Designing a minibinder against an actinomycete HIT domain protein

The binder covers a surface made of a short helix, the loops around it, and nearby strands that carry histidines and hydrophobic side chains. That surface belongs to a HIT domain-containing protein from Actinomycetes, and the sequence shown may be just one domain of it.

Target sequence: MATEEVKIDTTCVFCDIIAERAPATIVRAWPETIAITPIDPVTPGHVLVIPHTHVTDVAESPEVSARTMARAAELAAEHPAVNIITSRGKPATQSVFHLHLHVVPRVPGDGLLLPWTSRP

Starting minibinder, 80 residues: QDPLSDAFFDEVVRELEEEGPDNSALAYHIAAFRKKGPKRFEERYAKLSPERQKFVDEALEINAQDAFGGWLRDSRRRRQ

Predicted starting complex, target first:
Amino acid sequence: MATEEVKIDTTCVFCDIIAERAPATIVRAWPETIAITPIDPVTPGHVLVIPHTHVTDVAESPEVSARTMARAAELAAEHPAVNIITSRGKPATQSVFHLHLHVVPRVPGDGLLLPWTSRP
Amino acid sequence: QDPLSDAFFDEVVRELEEEGPDNSALAYHIAAFRKKGPKRFEERYAKLSPERQKFVDEALEINAQDAFGGWLRDSRRRRQ
């Protein structure tokens, strides 16, 4: 008889993180939002700001997105330079289909490019 | 239930093979395992069949872009 003890929830990893079924480094928590360190941060202080409510992306619920942005802004205020980025859809590189905002602190020479920047 | 154990890693890889490499929840667990123990990851990875290694590679690559896609990194990577 097969054991059903361990079955990995394959629906949404951010929901699993919020429910403490998956590991994450939690930077900040609010009643409706969580901020975690991503697995492979690109700059010091890079975090993902994620609503508890499962919405797919920034467009699904403007109300949830607005709340999530407000929390991201609180974290952004801790840095003199920040990009806040969110992606909708695979062509925009979205791979976790639960809204998340990247808060990416920037410093000169960090090597990250934006659509309008060029390499030295 | 240790989500970073070797037994859990093996189960994640098995389910990844069933679900496909774009399952982001499974990919996240692989990435978390690798982050915690890079040497442990390499040892477990080396024991996987070539087919399973490809699934793991693909899953990690797909999800790496959601952490700030390749165009946001050093453009010198275009030479690789």
């Amino acid at each position: 008889m097969a054991t059903e003890e361990v079955k990995i929830d394959t629906t949404c990893v951010f929901c699993d993180i919020i429910a403490e079924r998956a590991p994450a480094t939690i930077v900040r928590a609010w009643p409706e939002t969580i901020a975690i360190t991503p697995i492979d941060p690109v700059t010091p202080g890079h975090v993902l700001v994620i609503p508890h409510t499962h919405v797919t992306d920034v467009a699904e619920s403007p109300e949830v997105s607005a709340r999530t942005m407000a929390r991201a802004a609180e974290l952004a205020a801790e840095h003199p330079a920040v990009n806040i980025i969110t992606s909708r859809g695979k062509p925009a590189t979205q791979s976790v289909f639960h809204l998340h905002l990247h808060v990416v602190p920037r410093v000169p020479g960090d090597g990250l490019l934006l659509p309008w920047t060029s390499r030295p | 239930q240790d989500p970073l154990s070797d037994a859990f890693f093996d189960e994640v890889v098995r389910e990844l093979e069933e679900e496909g490499p774009d399952n982001s929840a499974l990919a996240y667990h692989i990435a978390a395992f690798r982050k915690k123990g890079p040497k442990r990851f390499e040892e477990r990875y080396a024991k996987l069949s070539p087919e399973r290694q490809k699934f793991v590679d693909e899953a990690l690559e797909i999800n790496a872009q959601d952490a700030f896609g390749g165009w946001l990194r050093d453009s010198r990577r275009r030479r690789q």

All structures and changes in binding described here are computed, and none has been confirmed by measurement. Each step makes one or more replacements in the binder and compares the result with the running best, which at first is the starting design.

Step 1. A31L enlarges an alanine in the binder's second helix that rests against target I39. When leucine goes in, predicted affinity for the target falls. The variant has no reliable docked position, so its contacts cannot be read. The space beside I39 may be too tight for leucine, and A31 stays.

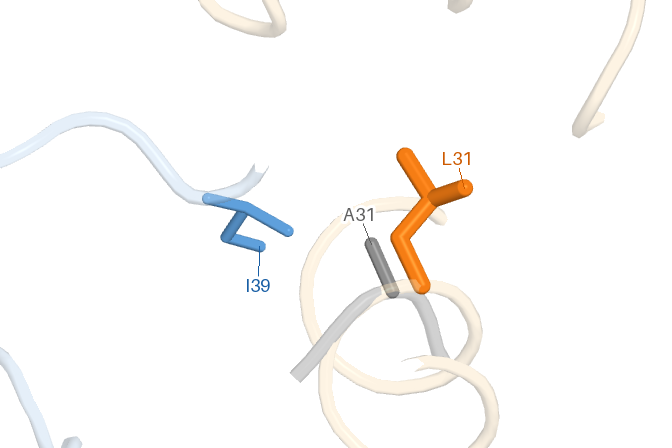
A31L beside target I39, with the old side chain in gray, the new one in orange and target residues in blue. Dashes in these pictures mark polar contacts in a single prediction; some don't hold up in repeat predictions, and the text doesn't count them.

Step 2. L72F replaces a leucine in the binder's C-terminal loop that lies against target L114. In the presence of L72F, predicted binding appears unaffected. The ring reaches target I85, V104 and L112 as well as L114. This hydrophobic patch seems to accommodate either side chain without rewarding the extra contact, and leucine is retained.

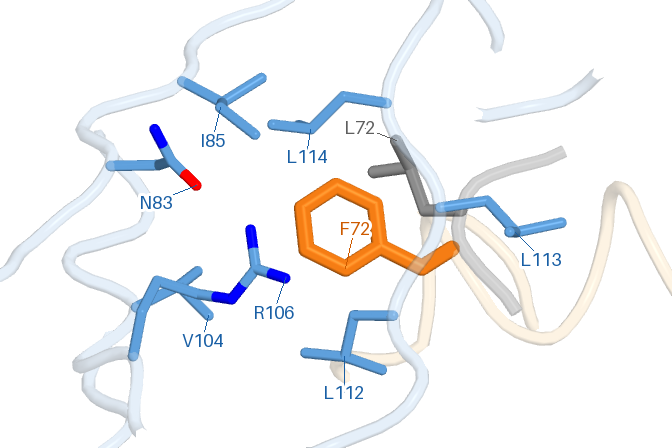
L72F with target I85, V104, L112 and L114.

Step 3. P3Y+A32V+N63H changes three sites. Binder P3 sits on target P23, A32 grazes target P23 and I39, and N63 hydrogen-bonds to target S95. With all three on the binder, predicted binding is up on the running best, and the set is carried forward. Y3 still meets P23 and adds a hydrogen bond to the backbone of target R21. H63 both bonds to and packs against S95, while V32 only brushes I39. Binder S24 also trades its backbone partner from target S95 to V13. The added contacts plausibly help, but the credit cannot be divided.

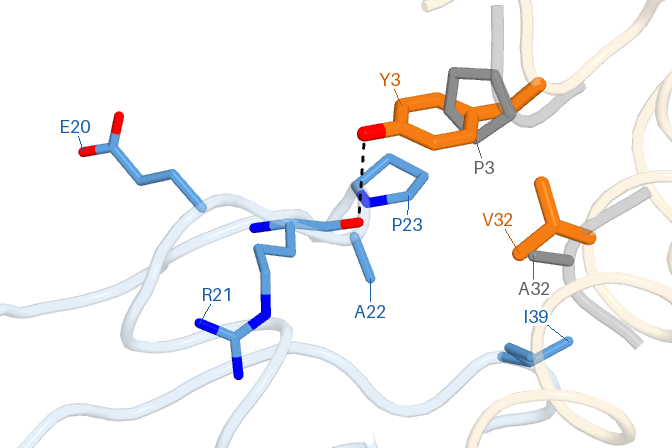
P3Y and A32V with target R21, P23 and I39.

Step 4. G70K puts a long, charged side chain on a loop glycine that lies at the edge of contact with target H102. The computed verdict on affinity is no change. K70 finds no lasting partner, and binder A67 loses contact with target F14. The lysine probably faces solvent, and it is not adopted.

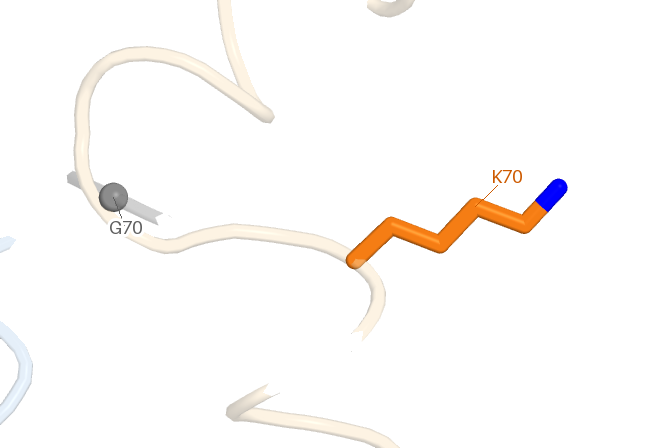
G70K with the old binder laid onto the new pose and no target residue close enough to draw.

Step 5. A25R+H63W+A67Y enlarges three binder residues. A25 touches target T10 and V13, H63 bonds to target S95, and A67 touches target F14 and V96. When these go into the binder, modelled affinity falls. The binder shifts on the target: R25 lies against target T11, V13 and D16, Y67 reaches target L48, and W63 only skims V96. The hydrogen bonds from position 63 to S95 and from binder S24 to V13 disappear. The combined bulk may displace the binder, and the set is dropped.

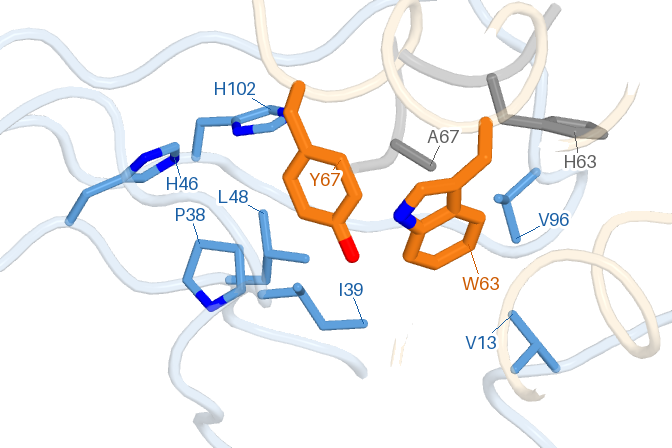
A67Y and H63W near target V13, L48, V96 and H102, with the old binder laid onto the new pose.

Step 6. G69S gives a side chain to a loop glycine in faint contact with target P38, D40, V42, H46 and H102. In its presence, computed binding appears unchanged. S69 settles against D40, while neighboring binder F68 loses its packing on target I39. The gain and loss may cancel, and glycine remains.

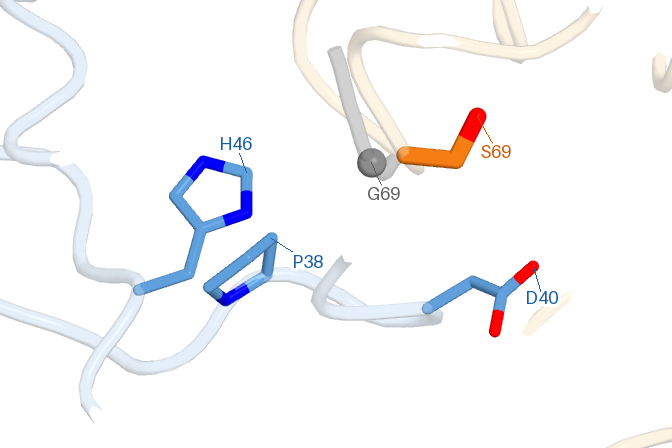
G69S with target P38, D40 and H46.

Step 7. S24N alters a serine in the second helix that hydrogen-bonds to the backbone of target V13 and packs against target V13 and V96. With S24N on the binder, predicted binding goes up, making this the running best. Asparagine keeps the same contacts, and a close approach of like charges, binder E11 and target E5, disappears. The longer amide may reach the backbone more comfortably, though the contacts do not establish why it helps.

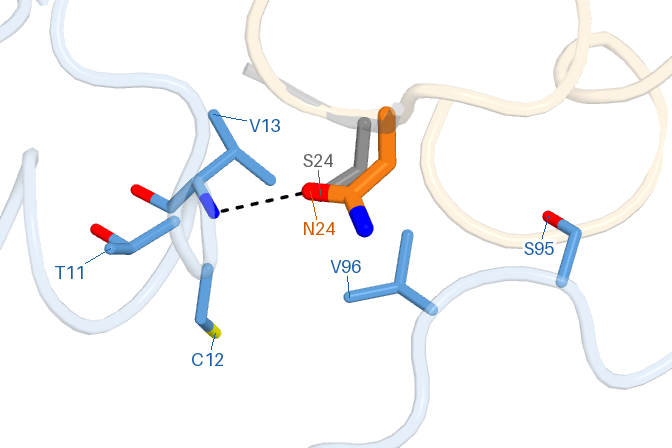
S24N with target T11, V13, S95 and V96.

Step 8. F8W enlarges a ring in the binder's first helix that lies on target V6 and I8. The affinity prediction comes back lower. W8 keeps I8 but no longer packs against V6. The double ring may fit poorly in a space suited to a single one, so F8 is kept.

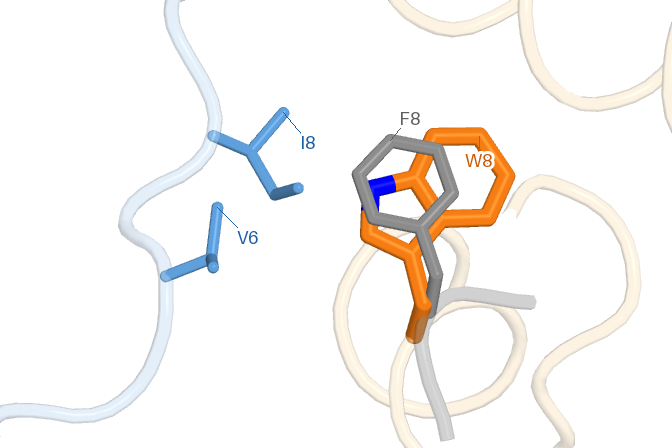
F8W with target V6 and I8.

Step 9. N24W+Y28F+G70V changes two helix residues and a loop glycine. Binder N24 bonds to the backbone of target V13 and touches target V96. Y28 packs against target V13, I17, P23 and I39 and bonds to the P23 backbone, while G70 grazes target D40 and V42. When all three are introduced, predicted affinity falls sharply, and the set is rejected. No dependable arrangement of the complex emerges. Removing the amide and the hydroxyl while adding bulk could explain this, but no single replacement can be blamed.

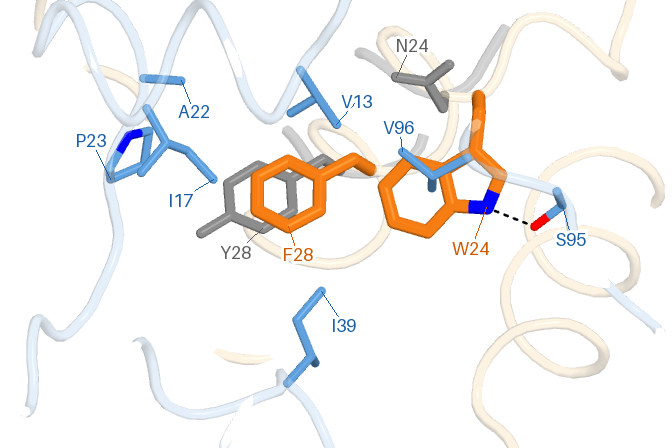
Y28F and N24W with target V13, I17, P23, I39 and V96.

Step 10. N24P+A25V+L72F again replaces the asparagine bonded to target V13, along with A25, which touches target T10 and V13, and L72, now against target I85, V104 and L112. In the presence of this set, modelled binding appears diminished. V25 adds target C12 and F72 spreads across more of its patch, but P24 loses the hydrogen bond and keeps only glancing contacts. Since L72F alone was neutral, suspicion falls on the helix pair, where proline cannot donate a hydrogen bond. The running best stands.

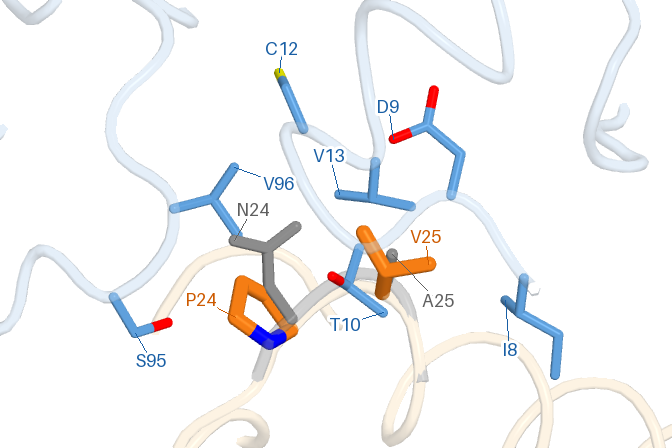
A25V and N24P with target T10, C12, V13 and V96.

Step 11. I62Q makes a polar residue of an isoleucine in the fourth helix that has only light contact with target S95. With I62Q on the binder, computed binding is down. Glutamine merely brushes target K90 and S95, and binder D66 gains packing on S95. These changes do not explain the loss; isoleucine may support the binder's own fold, and it stays.

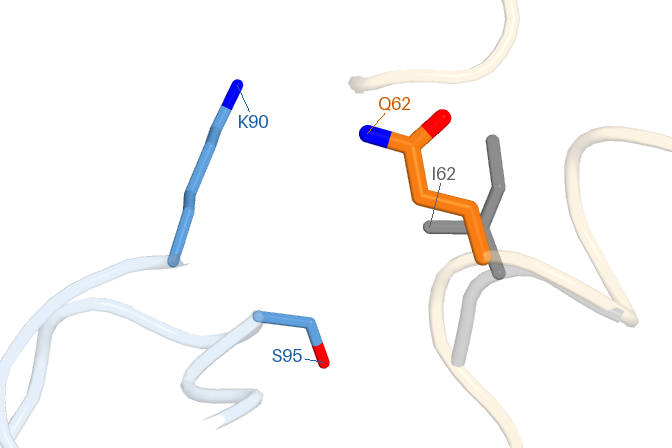
I62Q with target K90 and S95.

Step 12. N23G removes the side chain of a loop residue just before the second helix, in marginal contact with target T10. The computed verdict is a large drop in affinity. G23 has no persistent contact with the target, but so small a change hardly accounts for the result. Asparagine often caps the start of a helix, and glycine may loosen the segment that presents binder N24. N23 is retained.

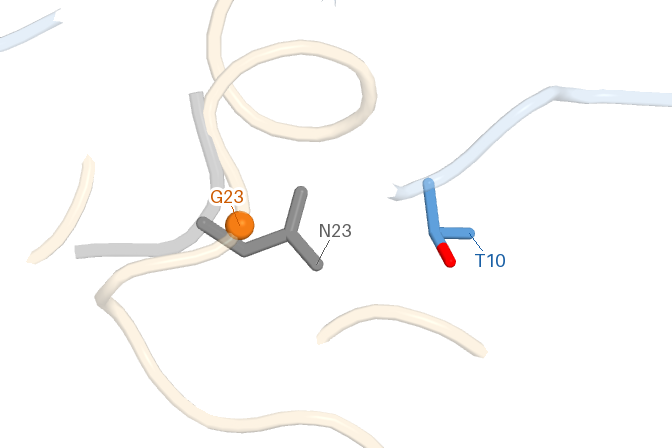
N23G beside target T10.

Step 13. F8Y adds a hydroxyl to the binder ring that rests on target V6 and I8. When tyrosine goes in, predicted affinity holds. Y8 only skims I8, and binder D66 loses a hydrogen bond to target H102. A ring of similar size seems to serve even with less target contact, but there is no gain to carry forward.

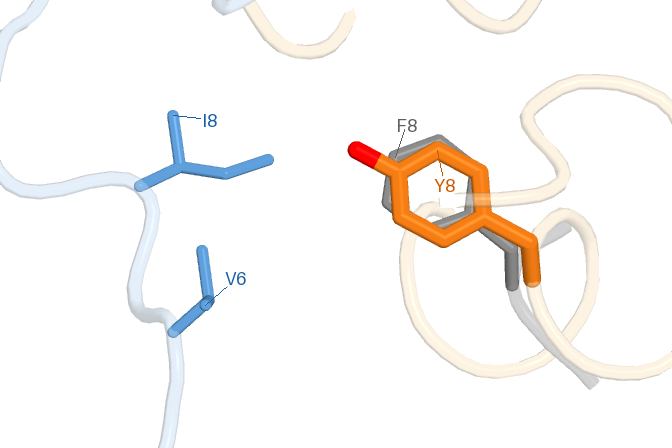
F8Y with target V6 and I8.

Step 14. W71L shrinks a loop tryptophan that packs against target I85 and T93. In the presence of W71L, predicted binding appears enhanced, and this becomes the running best. L71 keeps I85 and exchanges T93 for target H102. The backbone of binder D66 gains a hydrogen bond to H102, although D66 loses contact with target Q94. Binder L72 gains a backbone-to-backbone bond with target L113 and packs against target L114. The smaller side chain probably lets the whole loop seat more closely.

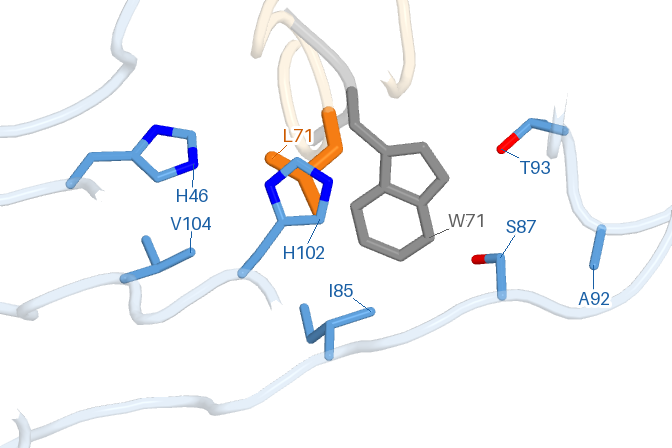
W71L with target I85, T93 and H102.

Step 15. Y28V replaces the tyrosine that spans target V13, I17, P23 and I39 and bonds to the P23 backbone. With valine on the binder, modelled binding is far below the running best. The model no longer places the binder with confidence. Valine is presumably too short to bridge these residues and has no hydroxyl for the bond, so Y28 remains.

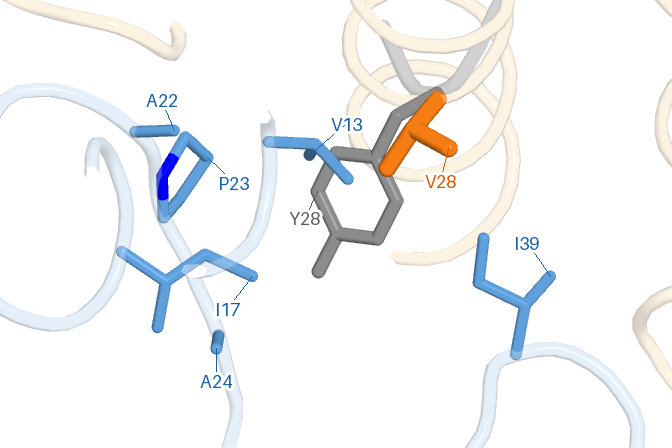
Y28V with target V13, I17, P23 and I39.

Step 16. Y3M exchanges the binder tyrosine that lies on target P23 and bonds to the backbone of target R21. The affinity prediction is lower. Methionine keeps the packing but loses the hydrogen bond, and a salt bridge between binder D74 and target R119 also goes. Hydrophobic contact alone seems to do less here than a ring bearing a hydroxyl, and Y3 is kept.

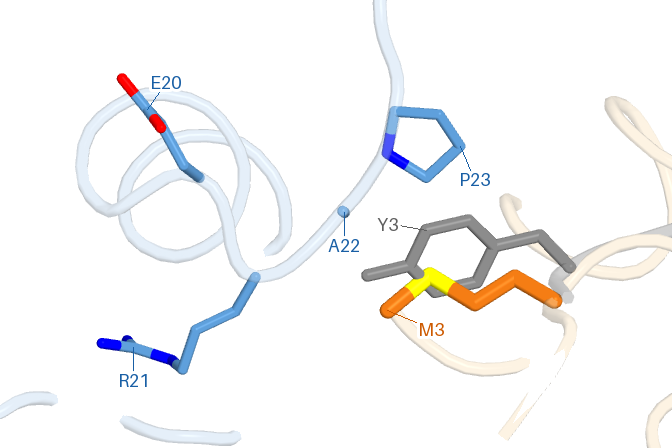
Y3M with target R21 and P23.

Step 17. A25L+A31V+R77M enlarges the binder alanines facing target V13 and I39, respectively, and replaces a tail arginine with no regular target contact. When these are introduced, computed affinity falls steeply. L25 adds target T10 and D16, V31 still meets I39, and M77 remains free. Binder K35 gains a salt bridge with target D40, but the hydrogen bonds from binder N24 to target T11 and from binder H63 to target S95 are lost. Crowding under the helix would fit steps 1, 5 and 10, though these replacements are not tested separately. None is kept.

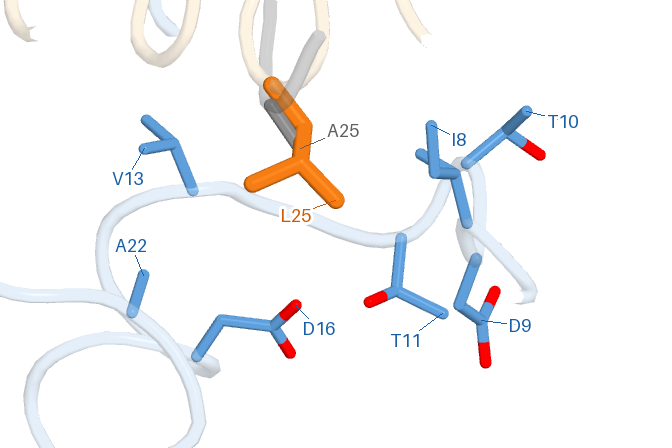
A25L with target T10, V13 and D16.

Step 18. H29Y+L71P+L72F changes a helix histidine lying on target A22 and two loop leucines. L71 touches target I85 and H102, while L72 touches target I85, L112, L113 and L114 and bonds to the L113 backbone. In the presence of this set, predicted binding appears greatly diminished. Y29 adds a bond to the target R21 backbone, P71 keeps its partners, and F72 packs more widely. However, the hydrogen bonds from binder position 72 to L113, D66 to H102, R73 to target P41 and N24 to target T11 all vanish. Proline may distort the loop, but its effect is not isolated. The set is discarded.

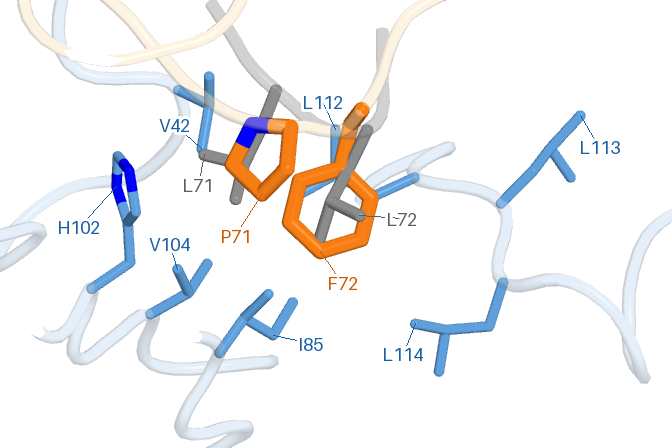
L72F and L71P with target I85, H102, L112, L113 and L114.

Step 19. F8V shortens a phenylalanine that, in the current running best, has no stable contact with the target. With F8V on the binder, computed binding is far down, and F8 stays. Valine makes no contact either, yet binder Y3 loses its bond to target R21, H29 leaves target A22, and D66 loses a bond to target H102. Taken with steps 8 and 13, this suggests that a single ring here braces the binder itself.

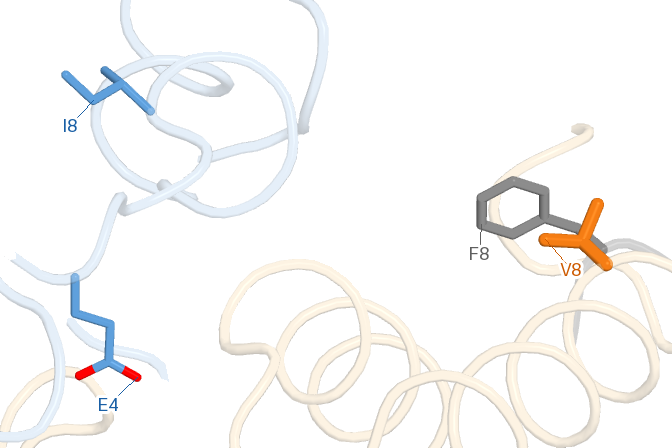
F8V with target E4 and I8.

The best design overall comes from step 14 and carries P3Y+A32V+N63H+S24N+W71L. It is predicted to bind far better than the starting design, with a confidently modelled interface.

Final sequence: QDYLSDAFFDEVVRELEEEGPDNNALAYHIAVFRKKGPKRFEERYAKLSPERQKFVDEALEIHAQDAFGGLLRDSRRRRQ

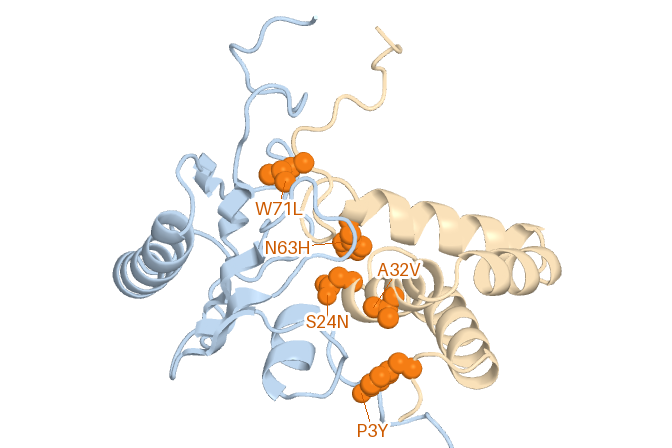
The whole final complex, with the target in pale blue, the binder in pale orange and the side chains that differ from the start as orange spheres.

The predictions favor a binder that combines hydrophobic packing with hydrogen bonds to this target's backbone. On the second helix, they favor tyrosine at position 28, spanning target V13, I17, P23 and I39, and asparagine at 24, bonding to target T11 and V13. Small residues look safest at binder positions 25 and 31, although most of that evidence comes from combined replacements. Tyrosine at position 3 reaches the target R21 backbone, and histidine at 63 supplies a polar partner for target S95.

In the C-terminal loop, the modelled interface uses binder D66 against target H100 and H102, and R73 and D74 in salt bridges with target D40 and R119, though none of these was varied. Leucine is favored over tryptophan at binder position 71, and leucine suffices at 72 for the patch around target I85 and L112 to L114.

The predictions also favor keeping binder F8, N23 and I62, which seem to matter more than their contacts suggest. They argue against shrinking the rings at positions 8 and 28, against crowding the helix face, and against buying extra packing at the cost of hydrogen bonds.